# Reshaping a nanobody against Shufflon protein B

The nanobody in this study covered a patch of Shufflon protein B from Streptomyces where a largely hydrophobic set of strands meets a loop rich in proline and alanine. The patch offered side chains to lean on and exposed backbone for hydrogen bonds. All structures and binding outcomes here were computed predictions, and none was measured in an experiment.

Target sequence, possibly one domain of the protein: MRVVESSEVTIPPAAGGYPGRAVAVAECPAGETRTGGGAVVTAGNSYADRYHLTASAPISGERWWAFATNSDPSNAGTLKAYAICAKVVKNPTLTTP

Starting nanobody: QVQLVETGGGLVQAGGSLRLSCAASGSTSSINIMGWFRQAPGKEREFVATIWVRFGITYYADSVKGRFTISRDNGKNMVYLQMHSLKPEDTAIYYCAAKRSLSFNPGLEFDYWGQGTQVTVSS

Backbone model:
Amino acid sequence: MRVVESSEVTIPPAAGGYPGRAVAVAECPAGETRTGGGAVVTAGNSYADRYHLTASAPISGERWWAFATNSDPSNAGTLKAYAICAKVVKNPTLTTP
Amino acid sequence: QVQLVETGGGLVQAGGSLRLSCAASGSTSSINIMGWFRQAPGKEREFVATIWVRFGITYYADSVKGRFTISRDNGKNMVYLQMHSLKPEDTAIYYCAAKRSLSFNPGLEFDYWGQGTQVTVSS
Repeated sequence: MRVVESSEVTIPPAAGGYPGRAVAVAECPAGETRTGGGAVVTAGNSYADRYHLTASAPISGERWWAFATNSDPSNAGTLKAYAICAKVVKNPTLTTP
Repeated sequence: QVQLVETGGGLVQAGGSLRLSCAASGSTSSINIMGWFRQAPGKEREFVATIWVRFGITYYADSVKGRFTISRDNGKNMVYLQMHSLKPEDTAIYYCAAKRSLSFNPGLEFDYWGQGTQVTVSS
């Protein structure tokens, strides 16, 4: 079992009347099954209540996705997603090339 | 660079359906986000929907949620906007846009824009 991290994604500041938005996706290596996941939003300043994780959930293809928003007018935050991956025997019938 | 071409606009009765298409060509491997914006005469351009093309993750403006569906065809570098239950207030020029990063703010400029396609919803 292992934890796979996404790249760190910048959540841009609010502008034009809209919050900034970001998606991060962590993906299990081929041959492994996603068994769980998580995410972290890191605020760019001491006003952490302006940075919101609004989704953290499984998505097809053995991945975990996260979505975050940022209403701070000046500072960016960051978002990472994590997938918890394991090798699991899924099908006892062998497939040959 | 990247070129975006919208098709599928036209005139439709209120309550009707329409599907817009956006074809991307050029250096498309660098594109992470594609989306739709619209602009009615005398109004600001407004965000409609986005898709993170590599992941299939979508995000919608509240005004269209439940009525519009954004989707993709990765093999053809195509993004679609399926519109149902159309209302006269949906009348606008619809623009396809694309962005290289995994993040966006609808109030900030996207990297590439199409020329737009007119959608007119009659009552």

At the start, the binder's CDR2 lay on the strands: W52 against target V23 and F67, F55 against target V25, I57 against target V23, I59 and W65, and Y59 against target R21 and F67. In CDR3, L102 and F104 paired their backbones with target V23 and R21, while S103, N105, P106 and L108 reached the loop region. Each design below was made from the working design, the best so far, and compared with it. All mutations were in the binder.

## 1. W52Y + Y59M

This pair gave a predicted gain. In CDR2, the smaller Y52 stayed on target V23 but lost the tryptophan's contact with F67. Binder M59 kept target F67 and gave up R21, and binder I57 left target V23. Lost contacts alone do not explain an improvement, and neither mutation was tested separately. Both went into the working design.

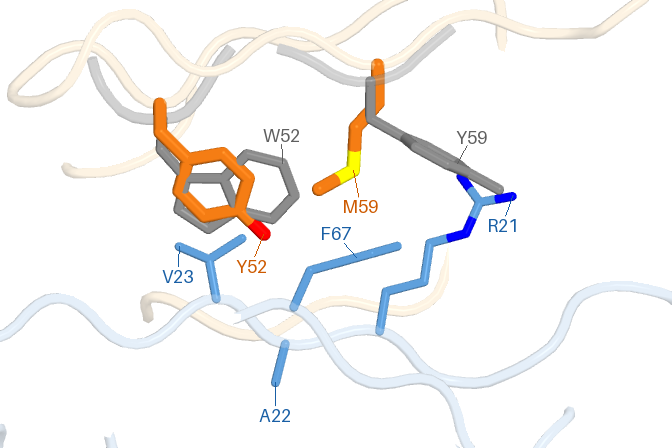
W52Y and Y59M near target R21, V23 and F67, with old side chains in gray, new ones in orange and target residues in blue. Here and below, any dashes link polar atoms that lie close in one sampled model; the text follows the consensus of the predictions, so the two can differ.

## 2. R54D + M59Y

The predicted effect was negative, so the working design stood. Reversing the charge at CDR2 position 54 removed a salt bridge to target E27 and left the aspartate without a lasting partner. The restored tyrosine at 59 rested on target R21, whereas methionine had rested on target F67. Either change could have been the cost.

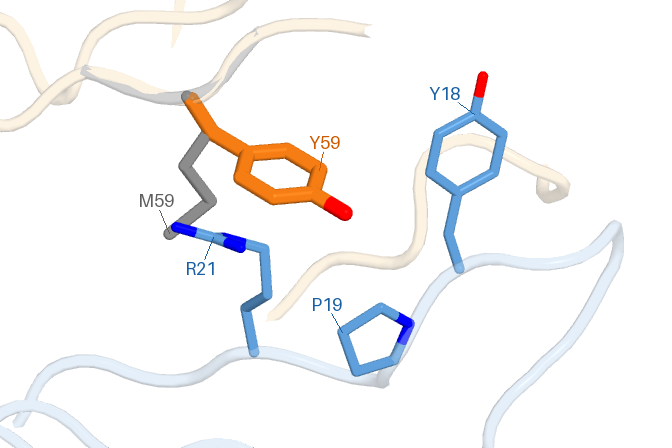
M59Y near target Y18, P19 and R21, with the old binder overlaid on the new pose.

## 3. S103Q + P106L

These CDR3 mutations brought a large predicted loss and were dropped. S103 had hydrogen-bonded to the backbone of target T10 while fitting against P12 and A22, and binder P106 had lain against target Y18 and R21. The variant could not be placed reliably, so its contacts are unknown. Glutamine may have been too long for the serine's niche, and removing proline may have loosened the loop.

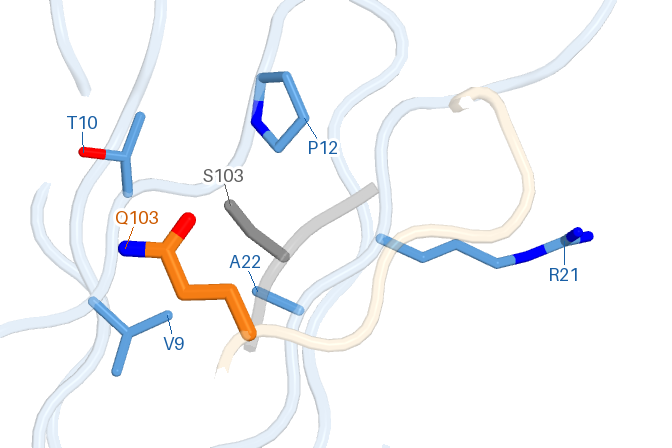
S103Q beside target T10, P12 and A22.

## 4. R54D + G107N

This combination was predicted to boost binding greatly. In CDR3, G107 had only grazed target A15, G16 and Y18, whereas N107 settled against A15. Binder D54 again forfeited the salt bridge to target E27, so that bridge was evidently dispensable here.

The wider interface shifted too. Binder F55 gained target V23 and W65, and binder I57 took over target F67 from binder M59. Binder F104 stopped packing against target R21, and binder N105 lost its hydrogen bond to the backbone of target Y18. Since R54D also appeared in design 2, G107N is the tempting explanation, but it was never tried alone. Both mutations were carried forward.

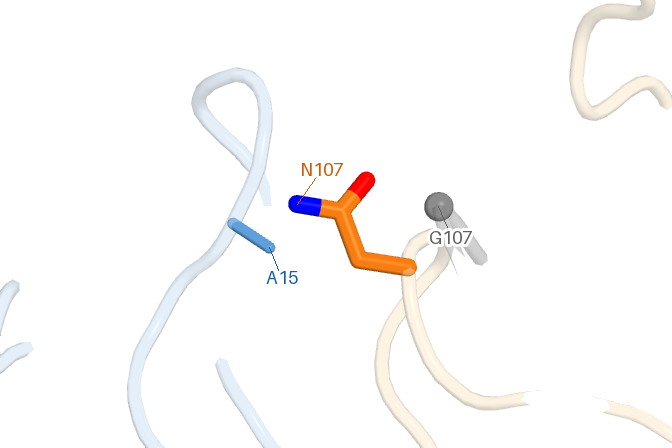
G107N next to target A15, with the old binder overlaid on the new pose.

## 5. L102I + F104Y

A large predicted loss ruled out this CDR3 pair. I102 touched target V9 as well as V23, but lacked the leucine's backbone hydrogen bond to V23. Binder Y104 kept its backbone bond to target R21 and added packing and another hydrogen bond there. Nearby, binder S103 moved from target P12 to A22, and binder N107 bonded to the backbone of target A15. One reading is that the broken backbone pairing outweighed all these additions.

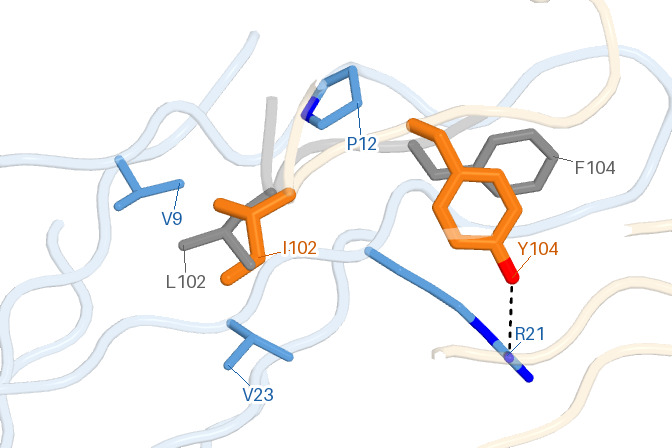
L102I and F104Y among target V9, P12, R21 and V23.

## 6. F55Y + L102Y

The two tyrosines were predicted to diminish binding and were not kept. Like phenylalanine, Y55 lay against target V23, V25, I59 and W65. Binder Y102 preserved both the packing and the backbone bond with target V23. These unchanged contacts do not explain the loss, although bringing hydroxyl groups onto a hydrophobic surface can carry a desolvation cost.

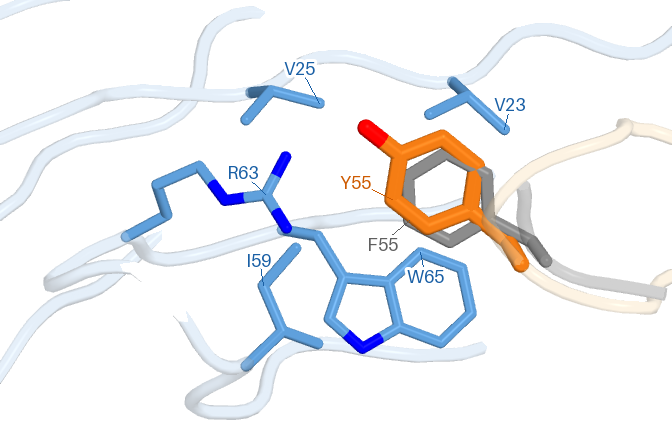
F55Y beside target V23, V25, I59 and W65.

## 7. Y52R + F55Y

Here the predicted effect was strongly negative, and the working design stayed. Y52 had leaned on target R21 and V23, and binder F55 on the hydrophobic strand surface. No dependable bound arrangement emerged for the variant. An arginine at 52 would bring positive charge close to target R21, a plausible source of repulsion, though F55Y may have contributed.

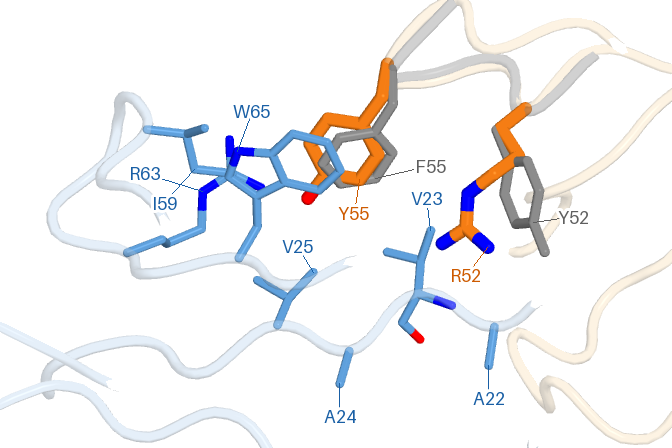
Y52R and F55Y near target V23, V25, I59 and W65, with the variant overlaid on the earlier pose.

## 8. L102E + P106Y

Predicted binding fell sharply with this pair, which was discarded. L102 had supplied hydrophobic contact and backbone pairing at target V23, and binder P106 had met target Y18. The variant's position was uncertain. Glutamate would be a poor partner for a valine, and tyrosine lacks the ring closure by which proline restrains a loop's backbone.

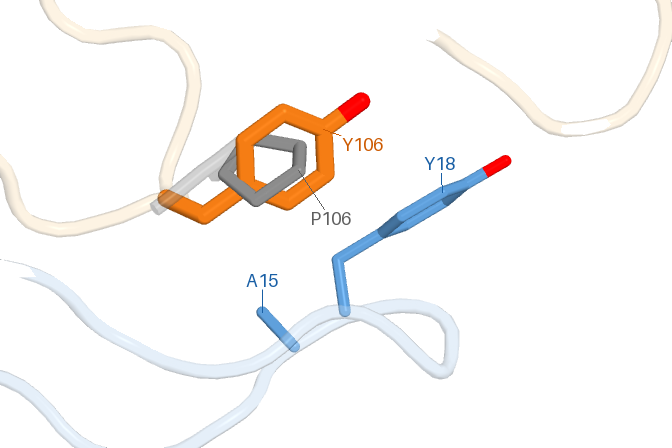
P106Y near target A15 and Y18, with the variant superposed on the earlier pose.

## 9. Y52N + F104Y

The result was a large predicted loss, and neither mutation was retained. No trustworthy complex was available to show new contacts. Asparagine is shorter and more polar than tyrosine, and probably could not cover target R21 and V23 as binder Y52 had. However, F104Y was also part of the loss in design 5, so suspicion falls on both.

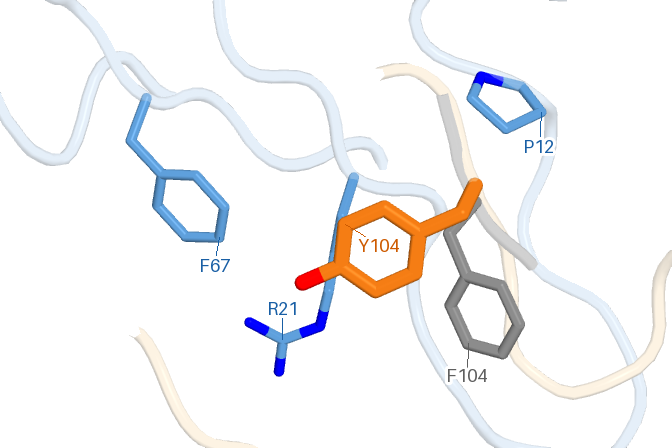
F104Y with target P12, R21 and F67.

## 10. V53L + S103T

These mutations had a negative predicted effect and were left behind. Neither valine nor leucine at CDR2 position 53 engaged the target consistently. T103 stayed against target P12 but lost the serine's hydrogen bond to the T10 backbone, while binder P106 picked up target A15. Threonine's extra methyl may have turned its hydroxyl out of line, although an indirect effect of V53L remains possible.

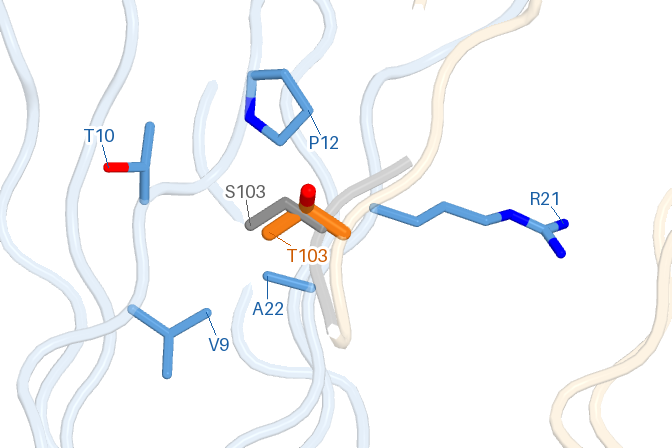
S103T beside target T10, P12 and A22.

## 11. P106W + L108F

Two aromatic replacements in CDR3 were predicted to weaken binding severely and were set aside. P106 and L108 had rested on target Y18 and P12, respectively. Where the larger rings would sit was unresolved, because the variant found no convincing placement. They may have crowded a close fit between CDR3 and the target loop.

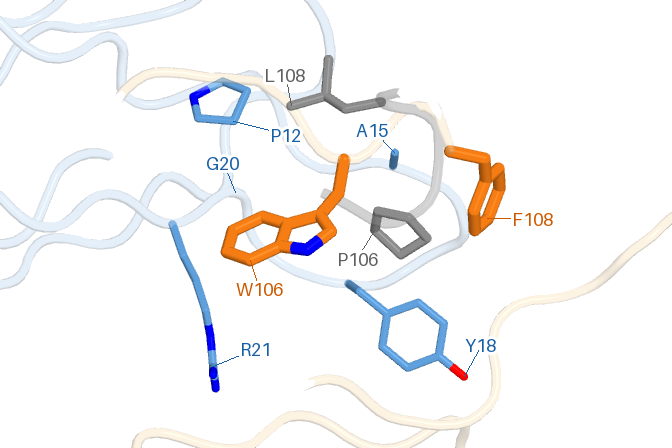
P106W and L108F near target P12, A15 and Y18, with the variant overlaid on the earlier pose.

## 12. Y52E + I57V

This CDR2 pair produced a large predicted loss, leaving the working design unchanged. Y52 had covered target R21 and V23, and binder I57 had spanned target W65 and F67. Glutamate might seem a natural partner for the arginine, but no reliable complex supported that idea. Both mutations removed nonpolar surface, which may have mattered more than charge.

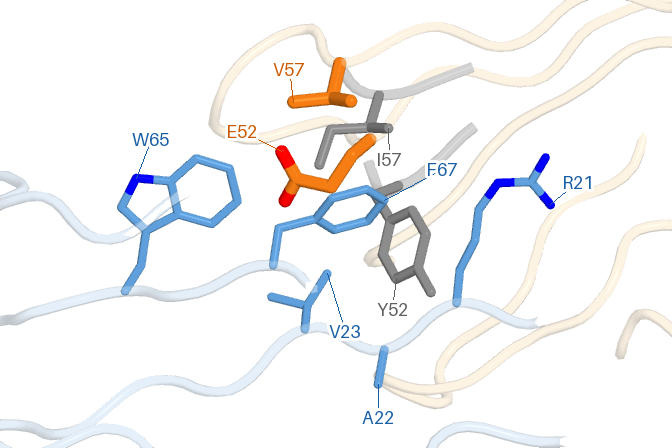
Y52E and I57V among target R21, V23, W65 and F67.

## 13. S103F + N105R

Binding was predicted to diminish greatly, and the pair was rejected. S103 and N105 had hydrogen-bonded to the backbones of target T10 and P13, and both had touched target P12. The variant's contacts could not be established. Phenylalanine has no hydroxyl to replace the serine's, and arginine was probably too long to copy the asparagine's close approach.

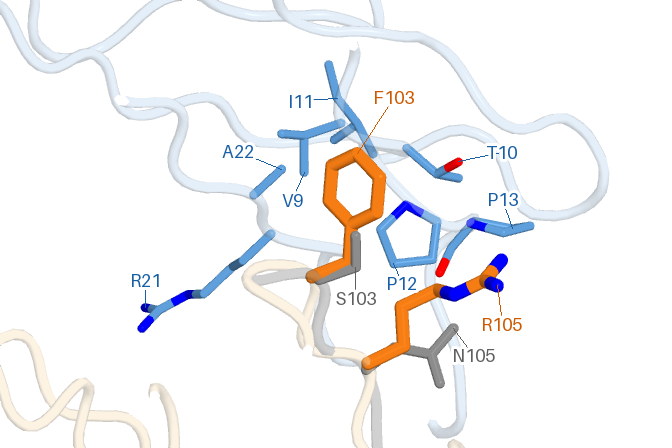
S103F and N105R near target T10, P12 and P13, with the variant superposed on the earlier pose.

## 14. I57F + N105Y

With one mutation in each of CDR2 and CDR3, the predicted effect was strongly negative, and neither was adopted. I57 had fitted against target W65 and F67, while binder N105 had nestled by target P12 and A15 and bonded to P13. The variant had no well-defined binding mode. Either ring could have been too bulky, and tyrosine was unlikely to reproduce the asparagine's hydrogen bond.

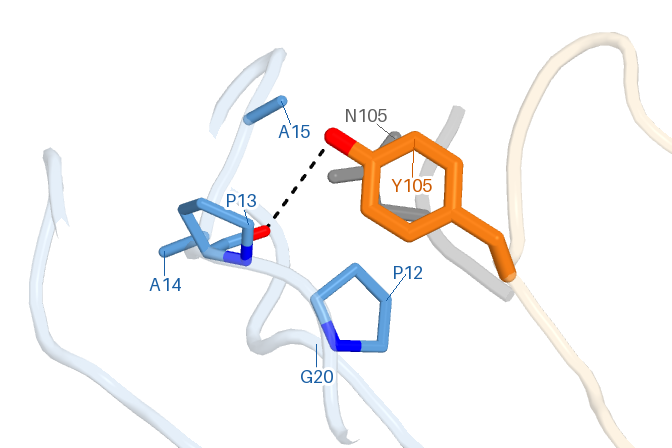
N105Y beside target P12, P13 and A15.

## 15. D54K + M59G

These CDR2 mutations yielded a predicted gain. Like aspartate, K54 held no persistent contact with the target. Binder M59 had by now been lying against target Y18, P19 and R21, whereas glycine merely brushed Y18 and R21. Target Y18 also changed partners, gaining binder F104 and losing its packing and hydrogen bond with binder D62.

Removing the methionine may have let the target loop settle differently, or lysine may have improved longer-range electrostatics. The contacts do not decide between these ideas. Both mutations joined the working design.

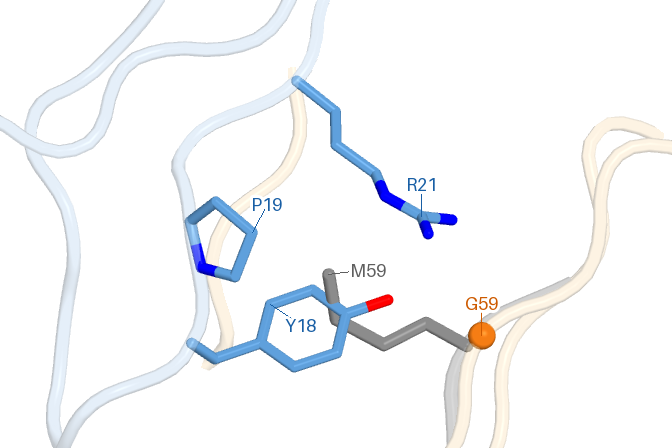
M59G next to target Y18, P19 and R21.

## 16. F55Y + P106L

A large predicted loss followed, so the working design was kept. F55 had sat among target V23, V25, I59 and W65, and binder P106 on target Y18. The variant could not be positioned with confidence. It may have suffered from disturbing both ends of the interface, with a hydroxyl at one and a more flexible loop at the other.

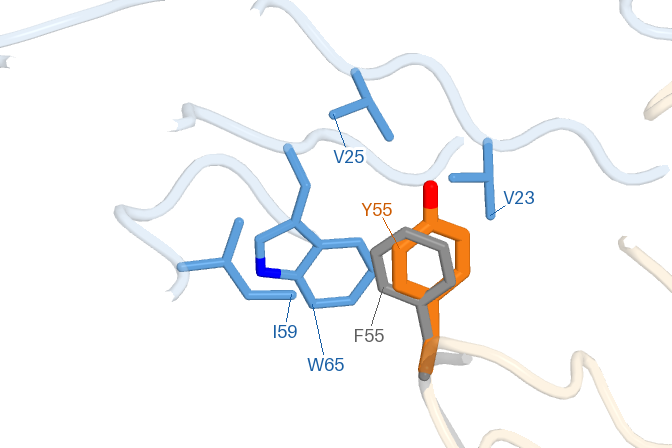
F55Y near target V23, V25, I59 and W65, with the variant overlaid on the earlier pose.

## 17. Y52I + F55H

Replacing these CDR2 rings was predicted to cut binding steeply, and the design was abandoned. Y52 had packed against target R21 and V23 and, in this working design, also hydrogen-bonded to the R21 backbone. The new contacts were indeterminate. An isoleucine side chain cannot make such a bond, and histidine is probably too polar for the patch that binder F55 occupied.

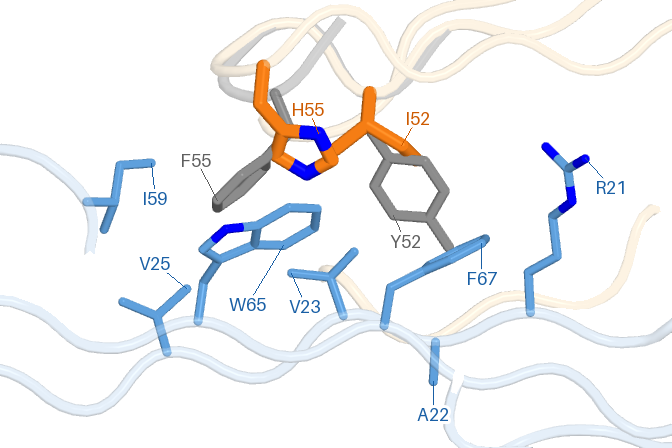
Y52I and F55H near target R21, V23, V25 and W65, with the variant superposed on the earlier pose.

## 18. N105F + P106W

For these CDR3 neighbors, the predicted effect was strongly negative, and neither went forward. No credible complex was obtained. Phenylalanine would remove the amide that had bonded to target P13, and tryptophan would put a far larger group where proline had met target Y18. As in designs 11, 13 and 14, this stretch appeared to tolerate bulk poorly.

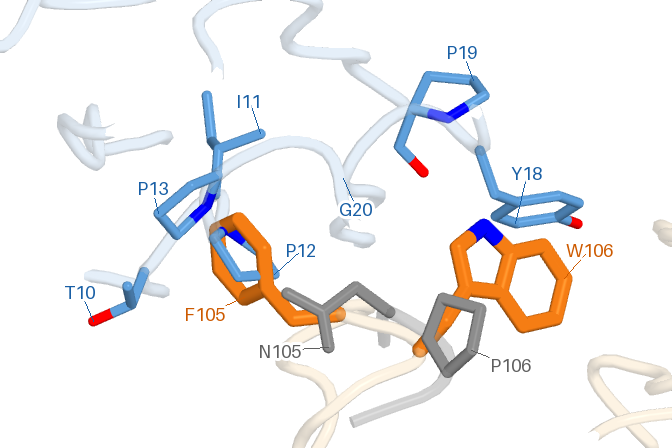
N105F and P106W near target P12, P13 and Y18, with the variant overlaid on the earlier pose.

## 19. T58P + P106L

This pair led to a predicted loss and was not taken up. In CDR2, P58 preserved the threonine's backbone hydrogen bond to target R21. Binder L106 kept target Y18 and added A15, and binder Y60 gained a backbone hydrogen bond to target Y18. The contacts therefore offer no explanation. Adding one proline and removing another may have altered the shapes that the loops preferred.

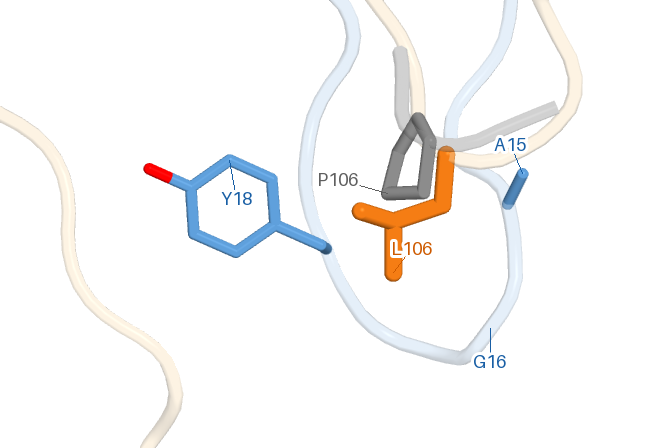
P106L beside target A15, G16 and Y18.

## The resulting nanobody

Design 15 was the best overall, with a large predicted gain over the start and a confidently modelled interface. It accumulated the mutations of designs 1, 4 and 15, for a net change of W52Y + R54K + Y59G + G107N.

Final sequence: QVQLVETGGGLVQAGGSLRLSCAASGSTSSINIMGWFRQAPGKEREFVATIYVKFGITGYADSVKGRFTISRDNGKNMVYLQMHSLKPEDTAIYYCAAKRSLSFNPNLEFDYWGQGTQVTVSS

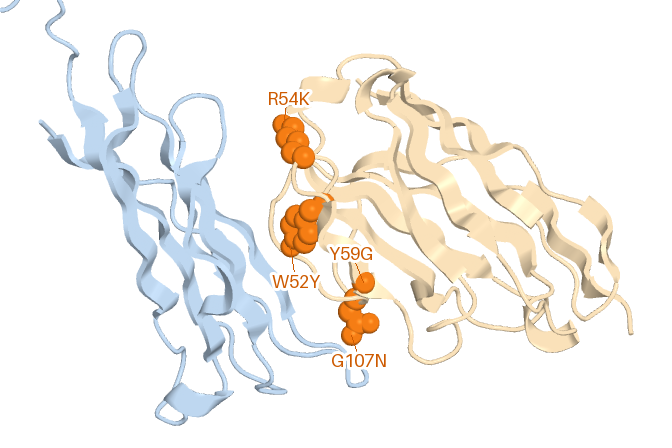
The whole final complex, with the target in pale blue, the binder in pale orange and side chains that differ from the start as orange spheres.

## What this target wants from a binder

On the strands, the predictions favored aromatic and hydrophobic CDR2 side chains: tyrosine at 52 over target R21 and V23, phenylalanine at 55 among target V23, V25, I59 and W65, and isoleucine at 57 on target W65 and F67.

In CDR3, they favored backbone pairing of L102 and F104 with target V23 and R21, and short polar side chains, S103 and N105, that reached the backbones of target T10 and P13. Binder P106, F104 and framework F47 gathered around target Y18, while binder N107 and L108 covered target A15 and P12. The best design needed neither a salt bridge from binder position 54 nor a side chain at 59.

Because mutations came in pairs, these single-position preferences are inferences. Taken together, the predictions argued against charged or nonaromatic residues at binder position 52, more polar rings at 55, larger side chains at 103 and 105, replacing P106, and trading backbone hydrogen bonds at 102 or 103 for extra packing.